User: The target is the HTH-type transcriptional regulator CueR from Psychromonas: MYSISQAAKETGLSIKSIRHYESIGLISTPPRGENDYRFYTPQILKQLHFIHKTKLAGFNLKECKALLLLGEDENRNSADVKKIALEKIKEIESRIQQQQAIVNQLTKITQQCPGDEQSQCSIIDAFS

The starting design is a 63-residue minibinder: QIEIDEEAFDAFMDEQERMAEEFEREIATTTTTTTPAERQRRIDAFDMMLDREWDEFLRRQAA

Here is the predicted structure of the unmutated complex.
């Protein structure tokens, strides 16, 4: 039987994250023990582990919810899961292209800066 | 599902984090003078207090 601190330690999530997930309905409502305190069942720990792993893979909370619901649906089809993953891949590829463009732009600006003791610097000018 | 004021949530959780850090320091300073069973009971009591305060926070948000 897991308390809030034990659930956080077991899953690698912060207490704040677990409280947030409960408040927005992302995880099943924890049942209460004899002392009316929440305990985190194996099912809830599995949900928390799943959310943690999908967050680390780069999925946002809406996507984690969709994947969690599909994973709990024995009648799911793999096409729905694949679609979510493919959309995430496309999003990540777009972000890589954007980051590469930033690198290219900054590299160009930096190559124009003499890097000496003079005050003139294209790097500063590019942000002014 | 309850509508939660994000500012109130952040402030509440900042205070809970402060209390948890203080509790962890207290436990660490008494590790050599307490038994593992005694430390576990204190940890359980602290977790129960955190959960009670979370219930109170949720009740205030629902009001």
């Amino acid at each position: 039987m897991y308390s809030i601190s034990q659930a956080a330690k077991e899953t690698g999530l912060s207490i704040k994250s677990i409280r947030h997930y409960e408040s927005i309905g992302l995880i099943s409502t924890p049942p209460r023990g004899e002392n009316d305190y929440r305990f985190y069942t194996p099912q809830i720990l599995k949900q928390l582990h799943f959310i943690h792993k999908t967050k680390l893979a780069g999925f946002n909370l809406k996507e984690c919810k969709a994947l969690l619901l599909l994973g709990e649906d024995e009648n799911r089809n793999s096409a729905d899961v694949k679609k979510i993953a493919l959309e995430k891949i496309k999003e990540i590829e777009s972000r890589i292209q954007q980051q590469q463009a930033i690198v290219n732009q900054l590299t160009k600006i930096t190559q124009q800066c003499p890097g000496d003791e003079q005050s003139q610097c294209s790097i500063i000018d590019a942000f002014s | 599902q309850i509508e939660i004021d994000e500012e109130a949530f952040d402030a509440f959780m900042d205070e809970q984090e402060r209390m948890a850090e203080e509790f962890e320091r207290e436990i660490a300073t008494t590790t050599t003078t307490t038994t593992p069973a005694e430390r576990q009971r204190r940890i359980d009591a602290f977790d129960m207090m955190l959960d009670r305060e979370w219930d109170e926070f949720l009740r205030r948000q629902a009001a």

Where does it sit?

Model: All structures and binding outcomes here are computed, not measured. The binder's first helix sets Phe9, Asp10 and Met13 against a target helix bearing Ile15, Lys16, Arg19 and His20. On its second helix, Asp47 meets target Ser3, Ile4 and Ser5, Trp54 lies against target Arg19 and Ser23, and Met48, Asp51 and Asp55 face target strands carrying Arg32, Tyr37 and Arg38. Each round alters the template, meaning the best binder so far, and is judged against it.

User: What does p.Gln1His + p.Asp10Trp do?

Model: The pair is predicted to be harmful. In the template, Gln1 hydrogen-bonds to the backbone of target Ile24, and Asp10 forms a salt bridge with target Lys16. Tryptophan cannot supply that charge, but the variant has no reliable placement, and neither substitution can be singled out.

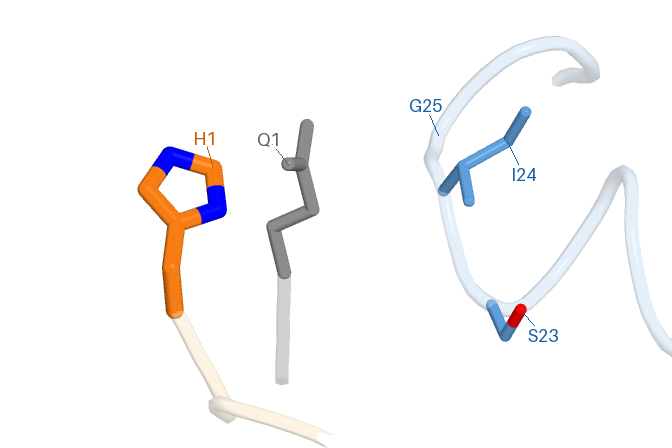
Binder p.Gln1His near target Ser23, Ile24 and Gly25, with the old side chain gray, the new one orange and target residues blue. Dashes in these pictures mark polar contacts in a single prediction; some don't hold up in repeat predictions, and the text doesn't count them.

User: And p.Gln1Tyr + p.Trp54Asp?

Model: This is predicted to be very harmful. Besides resting on target Arg19 and Ser23, binder Trp54 hydrogen-bonds to target Glu22. Aspartate lacks both its broad ring and its hydrogen-bond donor. The variant's position is uncertain, including whether Tyr1 still reaches target Ile24.

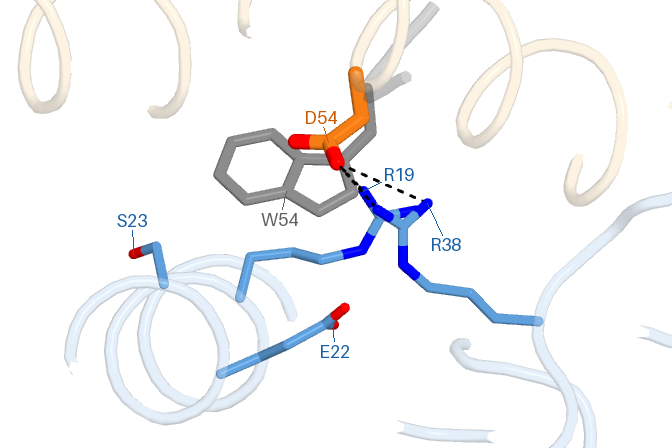
Binder p.Trp54Asp among target Arg19, Glu22, Ser23 and Arg38.

User: What about p.Trp54Asp alone?

Model: It too is predicted to be very harmful, so this substitution suffices for a large loss. No dependable complex emerges. Plausibly, removing the indole uncovers target Arg19 while putting a negative charge near target Glu22.

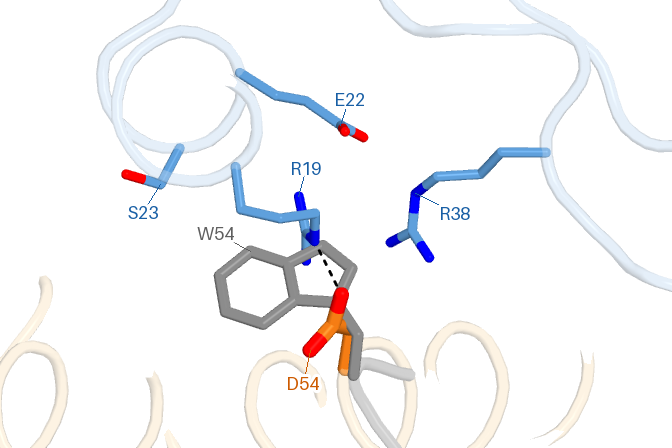
Target Arg19, Glu22, Ser23 and Arg38 around binder p.Trp54Asp.

User: How does p.Leu50Glu + p.Asp51Ala fare?

Model: The prediction is that it is harmful. Binder Leu50 only grazes target Ile15 and Arg19, whereas Asp51 forms salt bridges with target Arg19 and Arg38 and hydrogen-bonds to the latter's backbone. Alanine's side chain can do neither, a likely cause, though the new contacts are unclear and Glu50 may contribute.

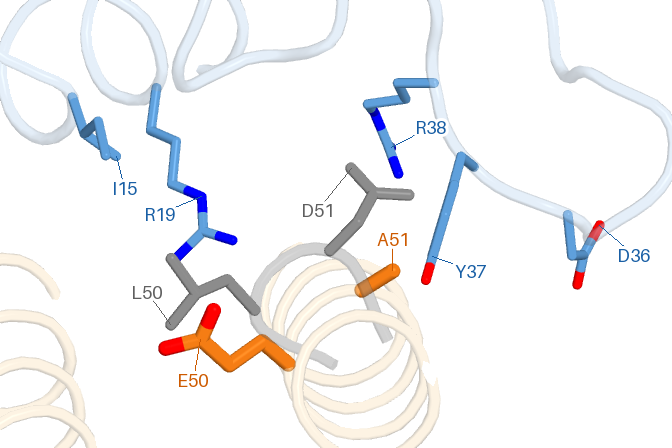
Binder p.Leu50Glu + p.Asp51Ala with target Ile15, Arg19, Tyr37 and Arg38.

User: What happens with p.Ile43Glu?

Model: It is predicted to be harmless, with no clear gain. Neither side chain at this second-helix position keeps in contact with the target, which may explain the tolerance. The starting design remains the template.

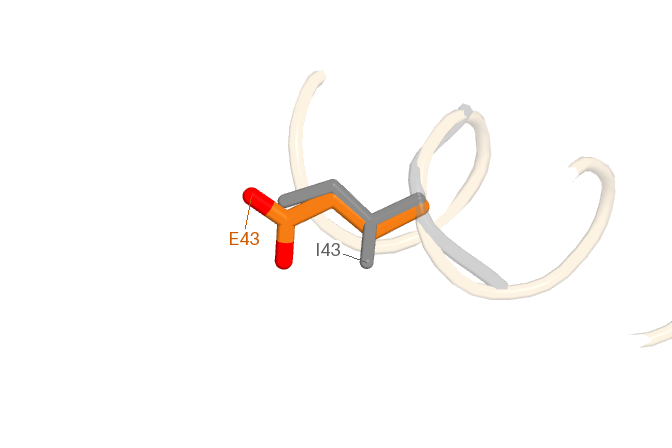
Binder p.Ile43Glu, with no target residue near enough to draw.

User: And p.Met48Leu + p.Trp54Glu?

Model: Together they are predicted to be very harmful. Binder Met48 ordinarily leans on target Tyr37, and whether leucine does so is unresolved. Glutamate at position 54 probably shares aspartate's drawbacks, although this round does not isolate it.

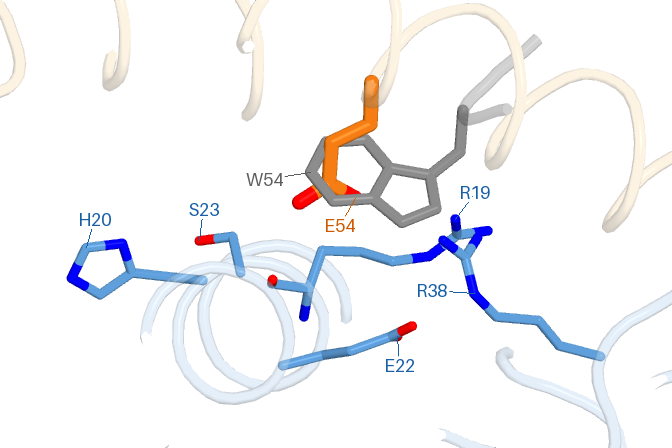
Binder p.Trp54Glu beside target Arg19, His20, Glu22, Ser23 and Arg38.

User: What comes of p.Phe9Tyr + p.Asp55Ile?

Model: A very harmful effect is predicted. Binder Phe9 nestles among target Lys16, Arg19 and His20, and Asp55 pairs with target Arg32 and Arg38. An added hydroxyl might fit poorly, and isoleucine cannot form salt bridges. The variant gives no trustworthy arrangement to separate these explanations.

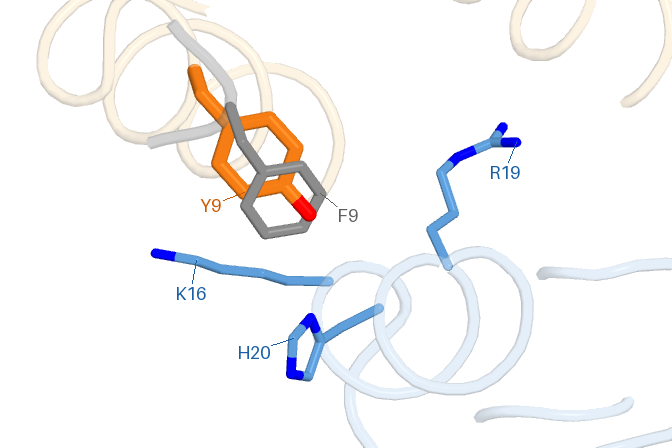
Binder p.Phe9Tyr with target Lys16, Arg19 and His20.

User: How about p.Asp47Thr + p.Trp54Gln?

Model: That combination is predicted to be very harmful. It replaces both the carboxylate that hydrogen-bonds to target Ser3 and Ser5 and the ring over target Arg19, leaving the docking uncertain. Glutamine is neutral, so ring loss may matter even without added charge, but Thr47 could share the blame.

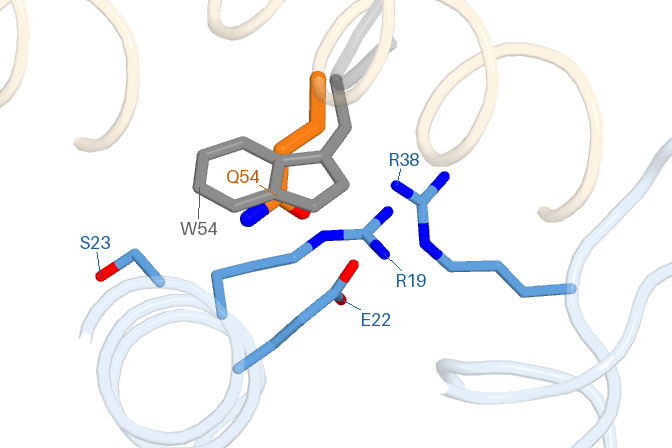
Binder p.Trp54Gln, laid onto the earlier design's pose, near target Arg19, Glu22, Ser23 and Arg38.

User: And p.Asp10Thr + p.Asp51Leu?

Model: These are predicted to be very harmful. The two aspartates supply salt bridges to target Lys16, Arg19 and Arg38. Although the replacements cannot be placed reliably, both are uncharged and presumably complement this basic surface less well.

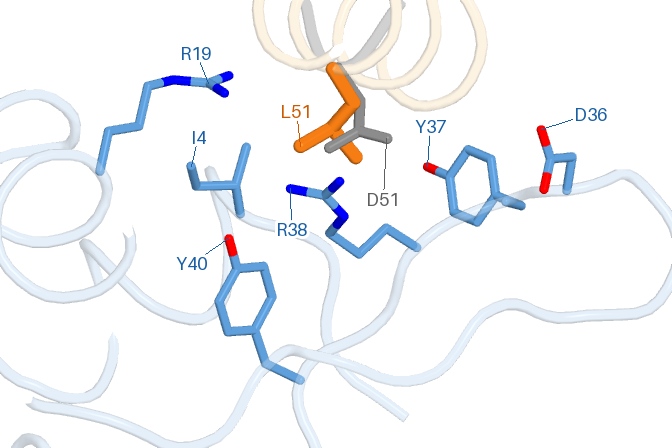
Binder p.Asp51Leu amid target residues including Ile4, Arg19, Tyr37 and Arg38.

User: What does p.Ile43Glu + p.Asp47Asn give?

Model: It is predicted to be helpful, and both substitutions enter the template. Binder position 47 trades its contacts with target Ser3, Ile4 and Ser5 for contact with target Tyr37. Elsewhere, binder Glu17 gains a hydrogen bond to the backbone of target Lys16, and binder Asp44 gains one to target Asn35. Glu43 still makes no lasting contact and changes little alone, so Asn47 is the likelier contributor, perhaps because a neutral side chain lets the helix settle differently.

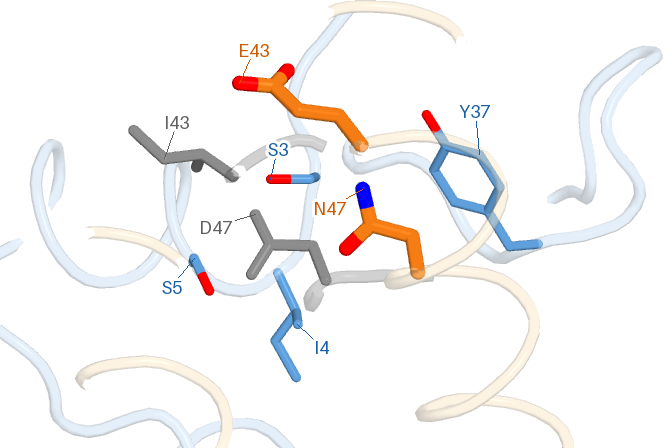
Binder p.Ile43Glu + p.Asp47Asn with target Ser3, Ile4, Ser5 and Tyr37.

User: What about p.Thr35Ser + p.Met48Ala?

Model: This round is predicted to be harmless but no improvement, so it is not carried forward. Binder loop position 35 has no stable contact either way. Met48 rests against target Asn35 and Tyr37, which alanine merely brushes, suggesting that its bulk is dispensable.

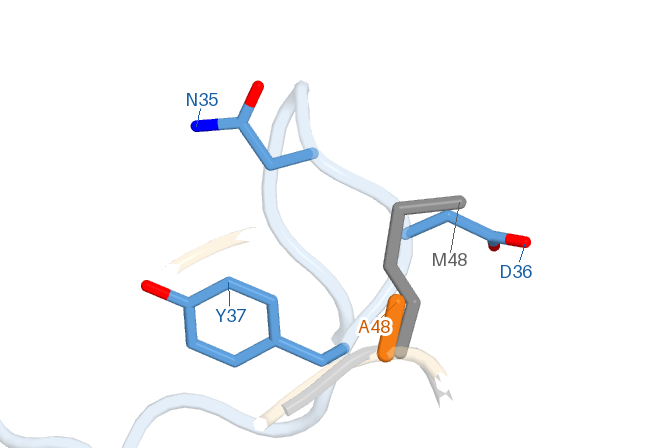
Binder p.Met48Ala beside target Asn35, Asp36 and Tyr37.

User: And p.Met13Gly?

Model: Glycine is predicted to be helpful and joins the template. Methionine touches target Ile15, Lys16 and Arg19, while glycine scarcely reaches Lys16. However, binder Asp14 gains a salt bridge to target Lys16, Gln16 a hydrogen bond to target Arg19, and Glu17 contact with target Ser14, though Met48 leaves target Asn35. Glycine usually destabilizes helices, but here removing bulk may let polar neighbours approach.

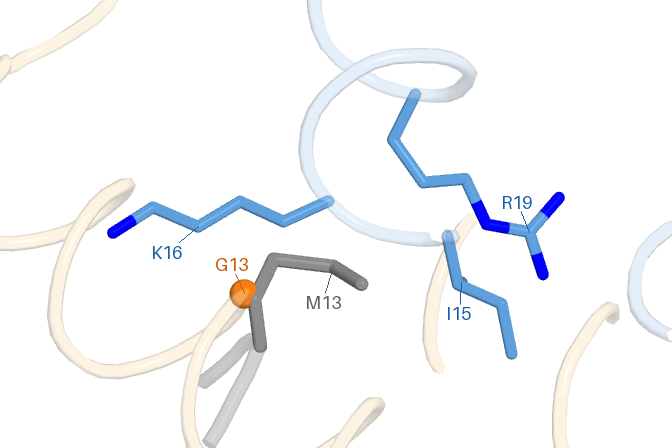
Binder p.Met13Gly facing target Ile15, Lys16 and Arg19.

User: How does p.Asn47Met + p.Leu50Asp do?

Model: It is predicted to be very harmful. In the template, Asn47 contacts target Tyr37, and Leu50 makes a backbone hydrogen bond with target Arg19. Putting a charge in leucine's place may be costly, but without a credible complex the cause stays open.

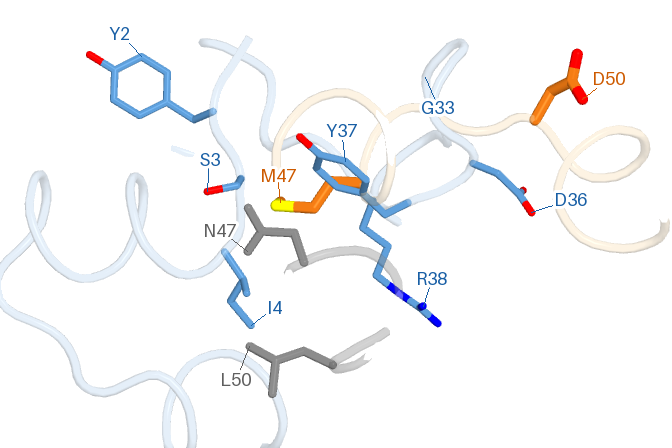
Binder p.Asn47Met + p.Leu50Asp, laid onto the earlier design's pose, near target Ser3, Ile4, Tyr37 and Arg38.

User: What follows from p.Phe9Gly + p.Glu24Lys?

Model: The predicted effect is very harmful. Gly9 gives up the ring's contacts with target Lys16, Arg19 and His20, and Lys24, further along the first helix, loses a salt bridge to target Lys9. Binder Leu50 and Trp54 also lose hydrogen bonds to target Arg19 and Glu22, respectively. Lost packing, charge reversal or both could be responsible.

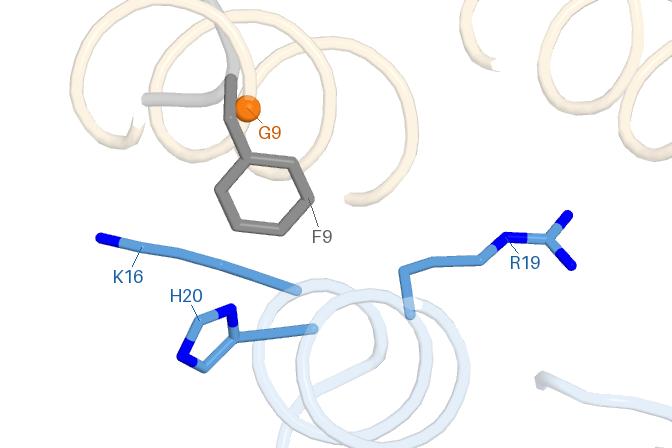
Target Lys16, Arg19 and His20 around binder p.Phe9Gly.

User: And p.Glu24Asp + p.Asn47Ile?

Model: The pair is predicted to be harmless, roughly matching the template, which stays. Asp24 keeps the salt bridge to target Lys9, and Ile47 touches target Ser3 and Ile4 as well as Tyr37. Losses elsewhere, including binder Asp51's salt bridge to target Arg38, may offset the added packing.

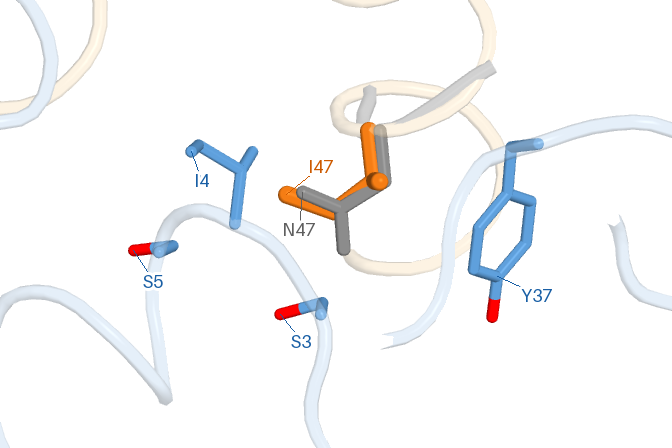
Binder p.Asn47Ile with target Ser3, Ile4, Ser5 and Tyr37.

User: What does p.Glu17Asp + p.Asp44His do?

Model: This is predicted to be helpful and becomes the template. Asp17 keeps glutamate's hydrogen bonds to the backbone of target Ile15 and Lys16, using a shorter side chain that may be easier to hold still. His44 stays against target Tyr37 but drops aspartate's hydrogen bond to it and the contact with target Asn35. Binder Asn47 now reaches target Ser3, Ile4 and the Ser5 backbone, while binder Asp51 loses its salt bridge to target Arg38. Neither substitution can be credited separately.

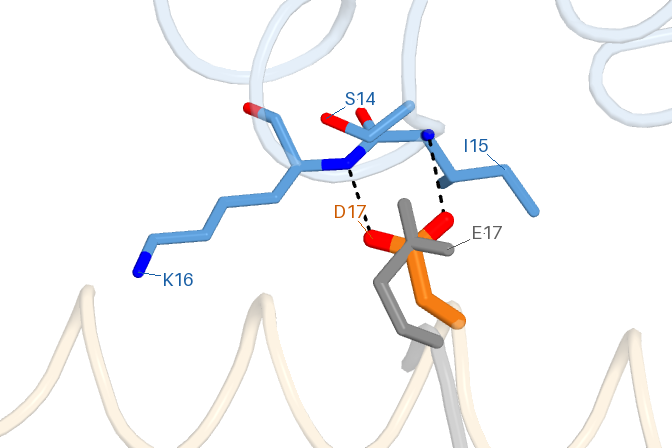
Binder p.Glu17Asp beside target Ser14, Ile15 and Lys16.

User: How about p.Asp17Arg + p.Trp54Tyr?

Model: They are predicted to be very harmful together, and their new contacts cannot be established. Arginine's side chain cannot accept the target backbone's hydrogen bonds as Asp17 does. Tyrosine, though aromatic, may not span target Arg19, Glu22, Ser23 and Arg38 as Trp54 now does. Either could account for the loss.

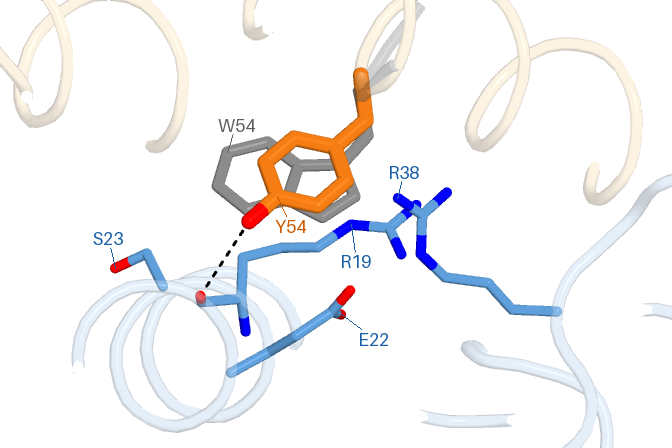
Binder p.Trp54Tyr among target Arg19, Glu22, Ser23 and Arg38.

User: And p.Gln16Trp + p.Phe46Asn?

Model: The outcome is predicted to be very harmful. Binder Gln16 touches target Ile15 and hydrogen-bonds to target Arg19, whereas tryptophan lies against target Lys16 and Arg19 without that bond. On the second helix, position 46 loses its faint contact with target Ser5, and Asn47 lets go of target Ile4 and the Ser5 backbone. New hydrogen bonds from binder His44 apparently do not compensate.

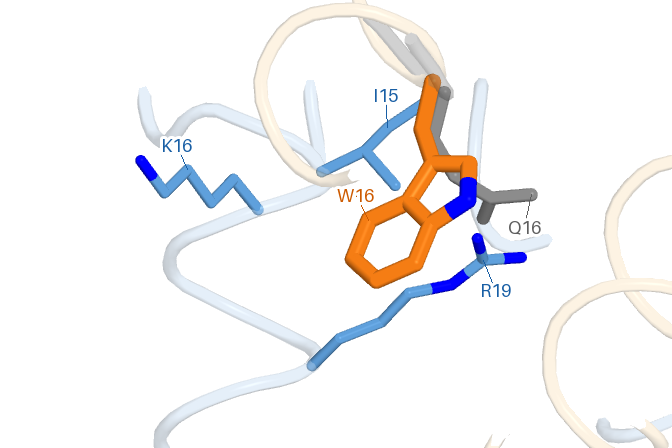
Binder p.Gln16Trp near target Ile15, Lys16 and Arg19.

User: What about p.Gln16Phe?

Model: By itself it is predicted to be very harmful. Phenylalanine contacts target Ile15 and Arg19 but loses the hydrogen bond. Binder Asp10 also loses packing against target Lys16, as does Asp17 against target Ser14 and Ile15. Both aromatic variants suggest that this position suits a slimmer, polar side chain.

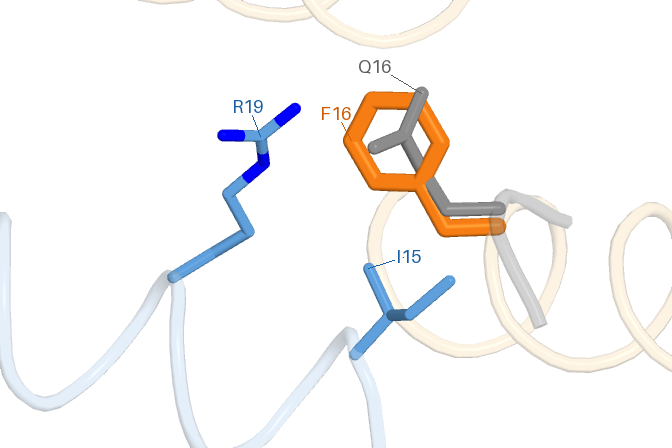
Binder p.Gln16Phe with target Ile15 and Arg19.

User: Which design comes out best, and what does this target want?

Model: The best carries p.Met13Gly + p.Glu17Asp + p.Ile43Glu + p.Asp44His + p.Asp47Asn and is predicted to be far better than the start, with a confidently modelled interface: QIEIDEEAFDAFGDEQDRMAEEFEREIATTTTTTTPAERQRREHAFNMMLDREWDEFLRRQAA

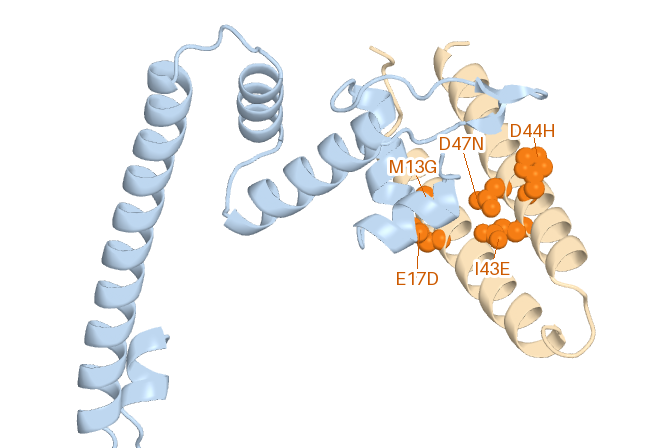
The final complex, with the target pale blue, the binder pale orange and side chains that differ from the start as orange spheres.

The predictions favor two binder aromatics, Phe9 and Trp54, around target Arg19, supported by acidic side chains. Binder Asp10 and Asp14 pair with target Lys16, Glu24 with target Lys9, Asp51 with target Arg19, and Asp55 with target Arg32 and Arg38. The evidence for Trp54 is direct, while that for the others rests on contacts or paired substitutions.

They also favor minimal bulk at binder position 13, a hydrogen-bonding glutamine at 16 and a neutral residue such as asparagine at 47. A short carboxylate at 17, facing the target backbone, does well in combination with His44. Binder positions 35, 43 and 48 appear tolerant of the changes tried. The predictions argue against replacing Trp54, stripping away Phe9's ring, neutralizing or reversing the salt-bridging acids, and putting a large aromatic at binder position 16.